Fitting a minibinder to an acidic, oily patch on TsaE

A greasy patch ringed by negative charges asks two things of a binder: cover the hydrocarbon, and leave the surrounding carboxylates with water or a polar partner. That is the problem at this helical site on TsaE, a tRNA threonylcarbamoyladenosine biosynthesis protein from a Chitinophagales bacterium.

The target sequence is: MQKKWTVQSVGELEKVAAEILAATPAKKFAVYGNMGAGKTTFIKSICKQLGTDENISSPTFAIVHEYAGREKIYHFDLYRINKIEELIEIGFEEYLENDAYVFIEWPEVVEHMLADFNFATIKITEQNDGSRIIEVSGE

The starting binder, 85 residues long, is: GEREIIREYIEDFRRQVGLMQRYARRMAEAMKSMSPEEQKAALERAENAYPYFLEWMEALTEYYARRLEDLRLGRPPTRRGRRRR

Predicted structure:
């Protein structure tokens, strides 16, 4: 599936998040975009649509946040990774094999894995006027 | 024991190689229908992915080497999966 939205304000993010969840059965999302494009904010909007508390994080691992609630959600921010060994130690692939939602910021680190785990791709591009283009693709 | 750790290493090593092989195959197939500009972009993406794959293989080897060392020294084993408190 391929879909594209132009978003003028943060207020529109909840509707876009709902449309994405309705448009794909995917639970794994690779989120691309430059620093400051709004990746984390958008991921939080999707988590809200999934009915979970976005404020819970694991105290043992700096690169993954677990959100508690009805849906199990893991949010990886791979920009902060120092060594790939950190991903091996936490069993990163096991998170991808579970029936849980997974959101990965800076997915370039794990590019070689994405196709085997049925990732959907979200790309957020900031425009010159401050609006965002959100593109979703995959299955 | 030691034999189990070695077996896990071999299994994980083969798994990562398989992931990279399928990535490369899918890229090669996709490129058959790409314009020259698209092919150039795809090659640049693959060039960016390859160093990370090499880092994965090195990290995997170091991880299992550390597990074997911990076993030899009687240290608690590091388990695959999420660590918690």
């Amino acid at each position: 599936m391929q879909k594209k939205w132009t978003v003028q304000s943060v207020g529109e993010l909840e509707k876009v998040a709902a449309e994405i969840l309705a448009a794909t059965p995917a639970k794994k999302f690779a989120v691309y975009g430059n620093m400051g494009a709004g990746k984390t904010t958008f991921i939080k909007s999707i988590c809200k649509q999934l009915g979970t508390d976005e404020n819970i994080s694991s105290p043992t691992f700096a690169i993954v946040h677990e959100y508690a609630g009805r849906e199990k959600i893991y949010h990886f921010d791979l920009y902060r990774i120092n060594k790939i060994e950190e991903l091996i130690e936490i069993g990163f692939e096991e998170y991808l094999e579970n029936d849980a939602y997974v959101f990965i910021e800076w997915p370039e680190v794990v590019e070689h894995m994405l196709a085997d785990f049925n990732f959907a791709t979200i790309k957020i591009t900031e425009q010159n006027d401050g609006s965002r283009i959100i593109e979703v693709s995959g299955e | 024991g030691e034999r189990e750790i070695i077996r896990e290493y071999i299994e994980d090593f083969r798994r990562q190689v398989g992931l990279m092989q399928r990535y490369a195959r899918r890229m090669a197939e996709a490129m058959k229908s790409m314009s020259p500009e698209e092919q150039k972009a795809a090659l640049e993406r693959a060039e960016n992915a390859y160093p990370y794959f090499l880092e994965w293989m090195e990290a995997l080897t170091e991880y299992y080497a550390r597990r074997l060392e911990d076993l030899r020294l009687g240290r608690p084993p590091t388990r695959r999966g999420r660590r918690r408190r």

The binder meets the site with two helices and a loop near its C-terminus. Each mutant is made from the best design so far and compared with it. Every structure here is predicted, and every binding outcome is inferred from those predictions, with nothing measured.

First, the Y52H and R84L mutant versus the starting design: they are predicted to bind about the same. On helix 2, histidine rests against the target's E108 and V109 just as tyrosine does. In the loop, R84 only grazes the target's T60, while leucine settles against its E94 and Y95. The new contact brings no net gain, and neither mutation is kept.

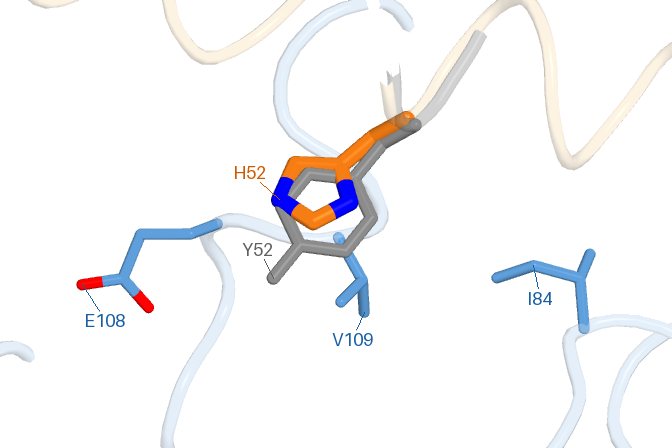
Y52H beside the target's I84, E108 and V109, with the old side chain in gray, the new one in orange and target residues in blue. Here and below, any dashes link polar atoms that lie close in one sampled model; the description keeps to bonds found in a majority of the models.

Here's the deal with Q16T plus A49E: the mutant is predicted to bind far worse. Beforehand, Q16 on helix 1 hydrogen-bonds to the target's E93 and H112, and A49 on helix 2 lies against its E111. Afterward, the binder cannot be placed reliably. Lost hydrogen bonds or a new acid beside E111 could be responsible, and both mutations are dropped.

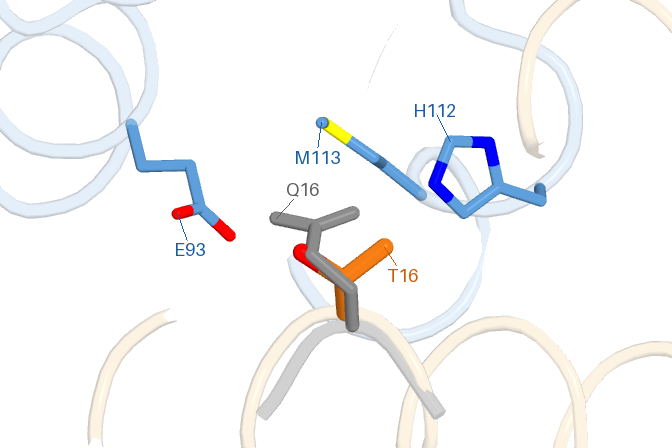
Q16T laid onto the earlier design's pose, near the target's E93, H112 and M113.

The predicted affinity of Q16T alone, set against the starting design, comes out far behind. Again no trustworthy complex emerges, so this mutation is enough to do the damage. Threonine is shorter than glutamine and branches near the backbone, so it probably cannot reach the same partners, and it also suits a helix less well. Q16 stays.

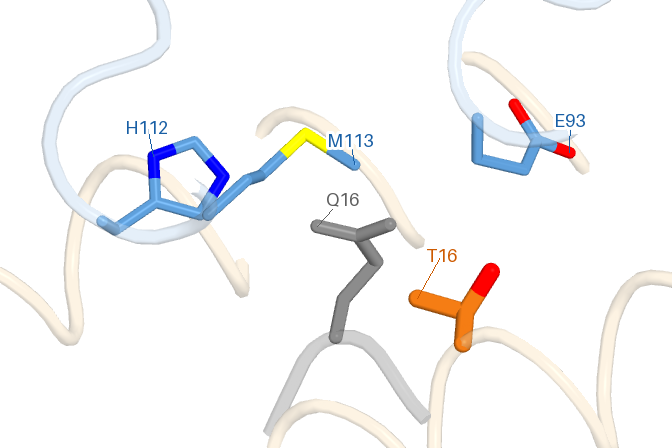
Q16T with the target's E93, H112 and M113.

R22H is expected to make the design a tighter binder. On helix 1, arginine lies against the target's D116 and forms a salt bridge with it. Histidine hydrogen-bonds to D116 instead and also covers the neighboring A115. Elsewhere, the binder's L19 picks up the target's H112, and its R83 gains a backbone hydrogen bond to the target's E94. The compact ring may let the helix sit more snugly. R22H is carried forward.

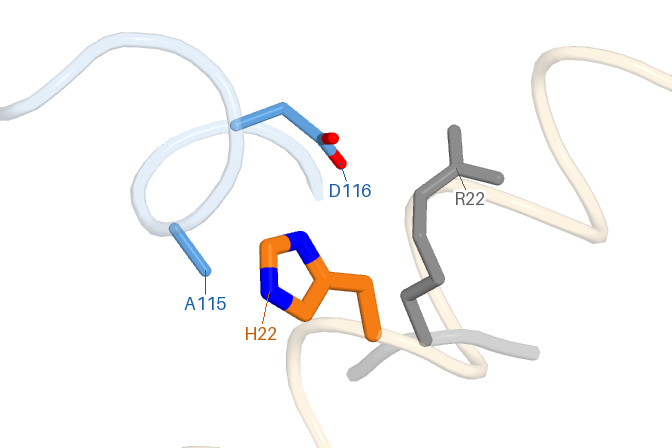
R22H next to the target's A115 and D116.

Now the L19Y and R45Q mutant versus the best design so far: the mutant is predicted to bind tighter. L19 on helix 1 touches the target's H112, M113 and D116. Tyrosine keeps those, extends to F117 and E93, and hydrogen-bonds to E93. On helix 2, R45Q trades a salt bridge with the target's E111 for a hydrogen bond. A ring with a polar tip seems well matched to this mixed surface, though the gain cannot be assigned to either mutation alone. Both are kept.

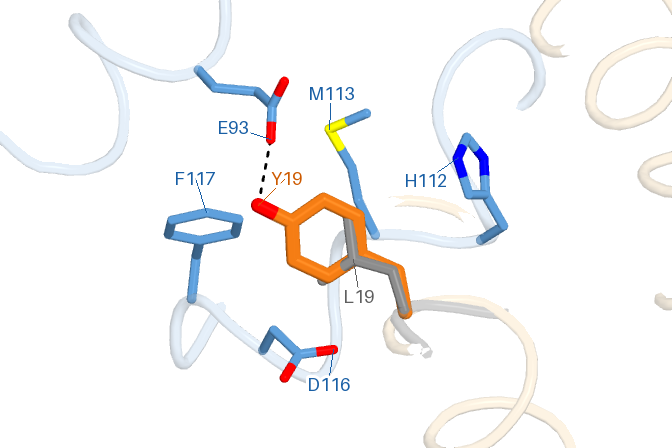
L19Y among the target's E93, H112, M113, D116 and F117.

With P51R and E62S, the story is that the modelled binding gets better. Neither helix 2 position has a lasting target contact beforehand. Afterward R51 still has none, S62 just brushes the target's E85, and the binder's E55 loses contact with the target's I84. The contacts do not explain the gain. One possibility is electrostatics, since both mutations shift the binder's charge in the positive direction opposite an acidic site. Both join the best design so far.

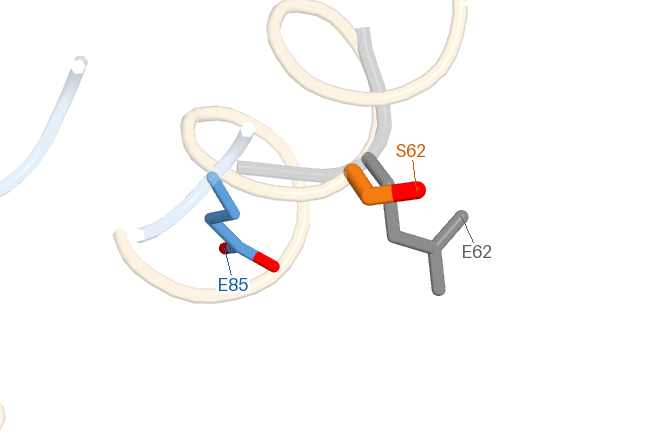
E62S beside the target's E85.

The computed affinity of the H22R and M27K mutant, set against the best design so far, comes out about even. Arginine restores the salt bridge to the target's D116 but gives up A115, while position 27 on helix 1 stays clear of the target with either residue. Histidine's earlier advantage does not show here, so it may depend on the rest of the binder. Neither mutation is kept.

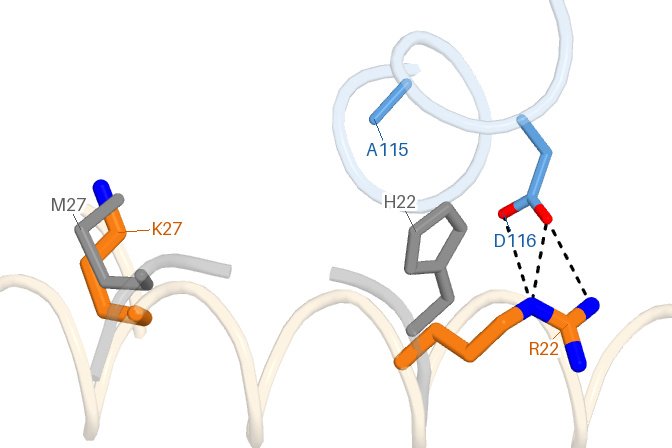
H22R and M27K, shown with the target's A115 and D116.

I10R with H22R is predicted to leave the binder neither tighter nor looser. Position 10 on helix 1 makes no lasting target contact before or after. R22 again swaps histidine's contacts for a salt bridge with the target's D116, and the binder's R26 now pairs with that acid too. More charge pairing at this edge seems to buy little, and the best design so far stands.

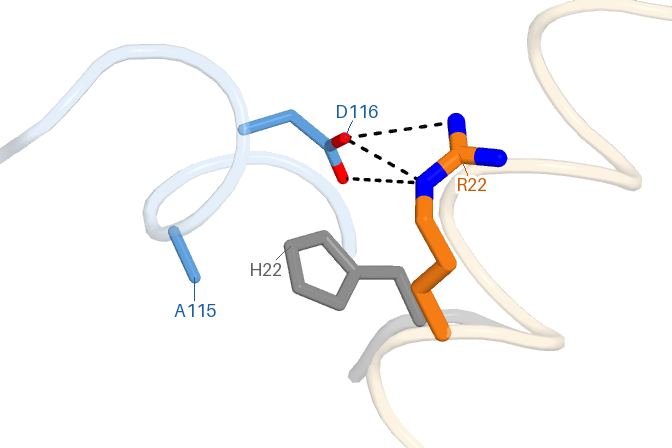
H22R near the target's A115 and D116.

So, R26Y plus Y52F versus the best design so far: predicted binding is about the same. R26 on helix 1 only skims the target's A115, and tyrosine finds no steady partner there. F52 keeps the contacts that Y52 makes with the target's E108 and V109. Histidine does too, which suggests that the hydroxyl is dispensable and several rings can serve. Neither mutation is retained.

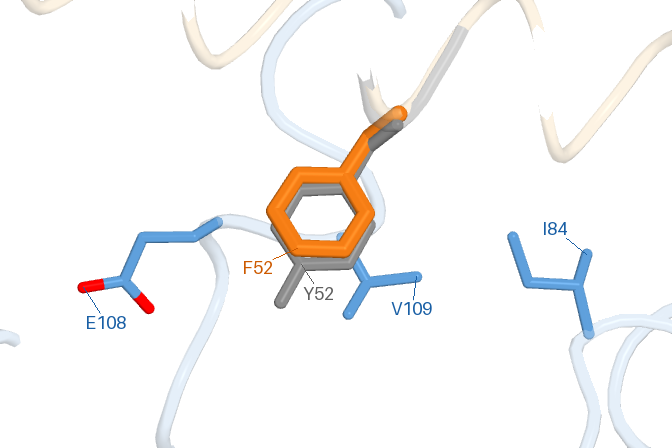
Y52F with the target's I84, E108 and V109.

Here's how R15Y with Y19E fares: it is predicted to bind far worse. Beforehand, R15 on helix 1 forms a salt bridge with the target's E93, and the binder's Y19 hydrogen-bonds to that same acid while covering the target's M113 and F117. The mutant has no dependable bound arrangement. Removing a positive partner and putting a carboxylate near the target's E93 and D116 plausibly creates repulsion, though each mutation's share is unknown. Both are discarded.

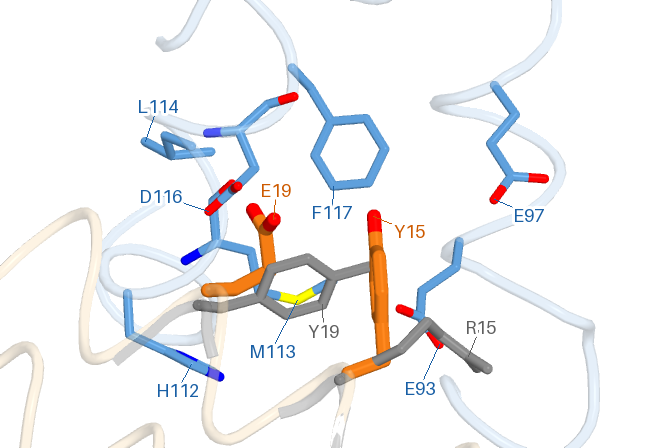
Y19E and R15Y laid onto the earlier design's pose, with target residues including E93, E97, M113, D116 and F117.

The predicted affinity of F13Y comes out level with the best design so far. This helix 1 position has no persistent contact with the target as either residue, so the added hydroxyl apparently has nothing to engage. F13 stays.

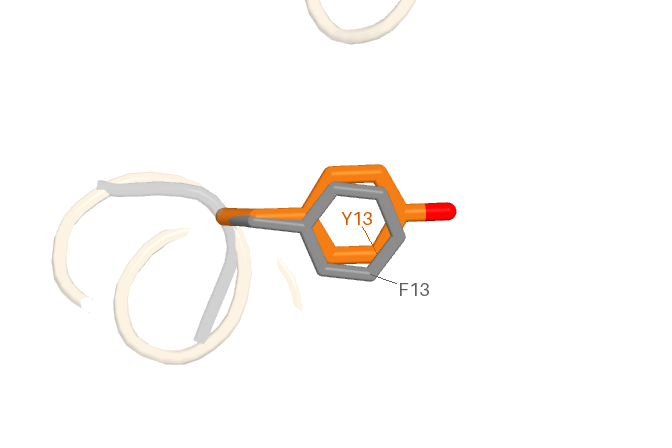
F13Y, with no target residue close enough to be drawn.

T78I is expected to leave binding much as it is. Threonine in the loop has no stable hold on the target, whereas isoleucine leans on the target's E89. A greasy contact against a charged residue may be worth little, and the mutation is not kept.

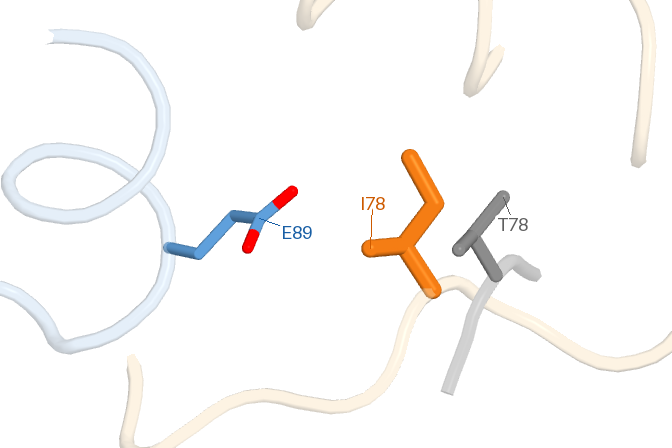
T78I beside the target's E89.

Next, the L60E and S62K mutant versus the best design so far: the mutant is predicted to bind far more weakly. On helix 2, L60 sits against the target's I88 and S62 lightly touches its E85. The mutant yields no reliable complex to inspect. Pressing a carboxylate against isoleucine would be costly, which makes L60E the likelier culprit, but it is not tested alone. Both are dropped.

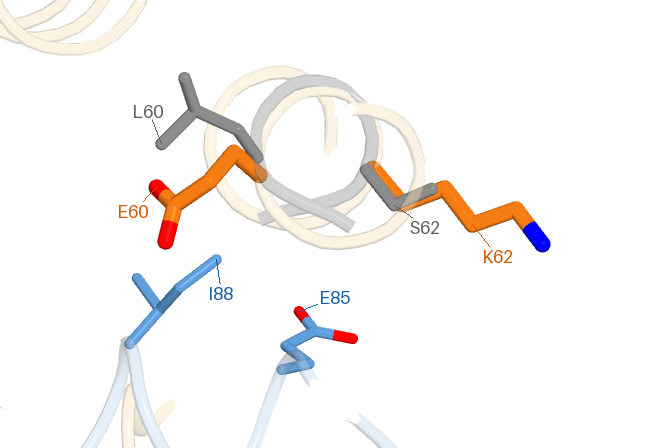
L60E and S62K laid onto the earlier design's pose, near the target's E85 and I88.

The deal with W56Y plus R83W is that predicted binding stays about the same. W56 on helix 2 spreads over the target's I84, L87, I88, V110, H112 and M113, and hydrogen-bonds to the backbone of its V109. Tyrosine loses L87, V110 and that bond. In the loop, R83 hardly reaches the target's E94, while tryptophan lies across its E94, Y95 and N98. The two changes might offset each other, or both might matter little. Neither is kept.

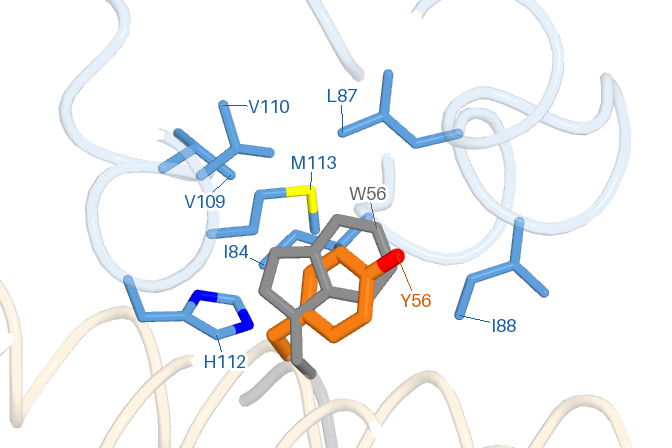
W56Y among the target's I84, L87, I88, V109, V110, H112 and M113.

The computed affinity of W56Y alone, set against the best design so far, comes out roughly even. Tyrosine again covers the target's I84, I88, H112 and M113, so it needs no rescue from the loop. A smaller aromatic ring appears to be enough for this patch, even without the backbone hydrogen bond. With no gain, W56 stays.

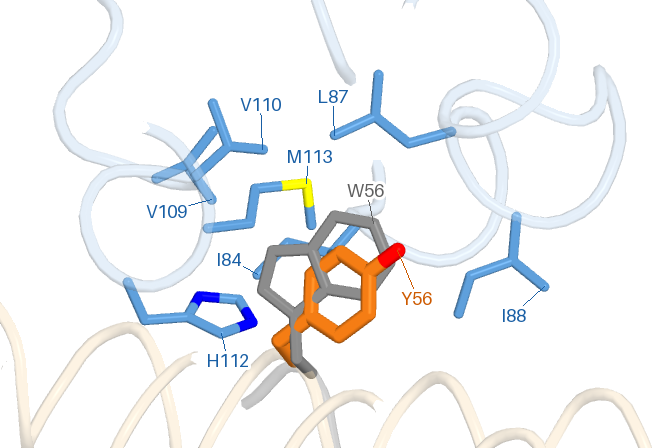
W56Y on its own, with target residues including I84, I88, H112 and M113.

Y19N with R84W is predicted to make a looser binder. Asparagine still touches the target's H112 and M113, but loses tyrosine's reach to E93, D116 and F117, including the hydrogen bond. In the loop, tryptophan meets the target's E94 where arginine has no lasting contact. The loss at position 19 probably outweighs that addition, although the two are not separated. Neither is carried forward.

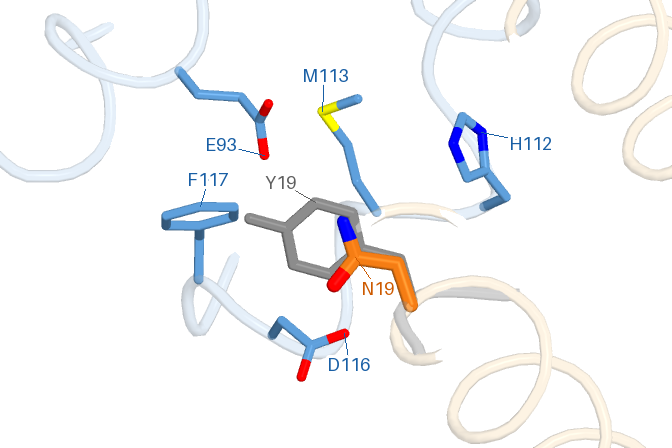
Y19N with the target's E93, H112, M113, D116 and F117.

The best design overall carries L19Y, R22H, R45Q, P51R and E62S. It is predicted to bind far better than the start, and its interface is modelled with confidence.

Its sequence is: GEREIIREYIEDFRRQVGYMQHYARRMAEAMKSMSPEEQKAALEQAENAYRYFLEWMEALTSYYARRLEDLRLGRPPTRRGRRRR

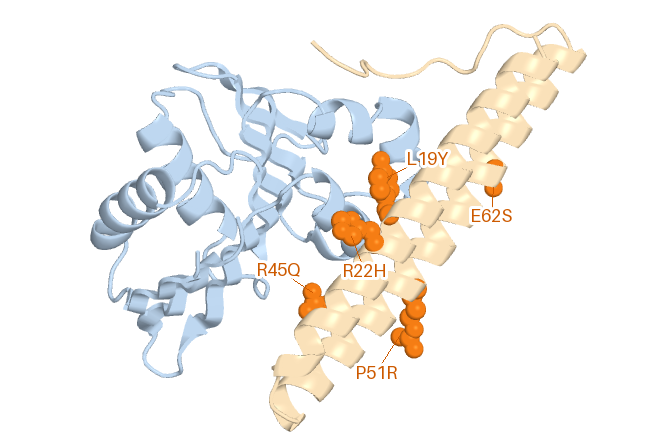
The final complex, with the target in pale blue, the binder in pale orange and the side chains that differ from the start as orange spheres.

On binder helix 1, the predictions favor side chains that reach the target's polar groups: glutamine at 16 to bond with H112, and tyrosine at 19 to cover M113 and F117 while bonding to E93. The binder's R15 pairs with that same acid. At position 22, histidine suits the target's A115 and D116, though arginine does about as well in later combinations.

On helix 2, they favor hydrophobic cover for the target's I84 and I88, with tryptophan or tyrosine at 56 and leucine at 60. Position 52 accepts several rings. At the acidic rim, the binder's Q45 meets the target's E111, and its R66 meets the target's E85 and E89. A more positive overall charge may help, but not every added arginine or lysine does.

The predictions argue against threonine at 16 and, less certainly because the mutations come in pairs, against a small polar residue at 19 or an acid at 19 or 60. Extra hydrophobic contacts from the loop bring no evident gain, so the predicted grip appears to rest on the two helices.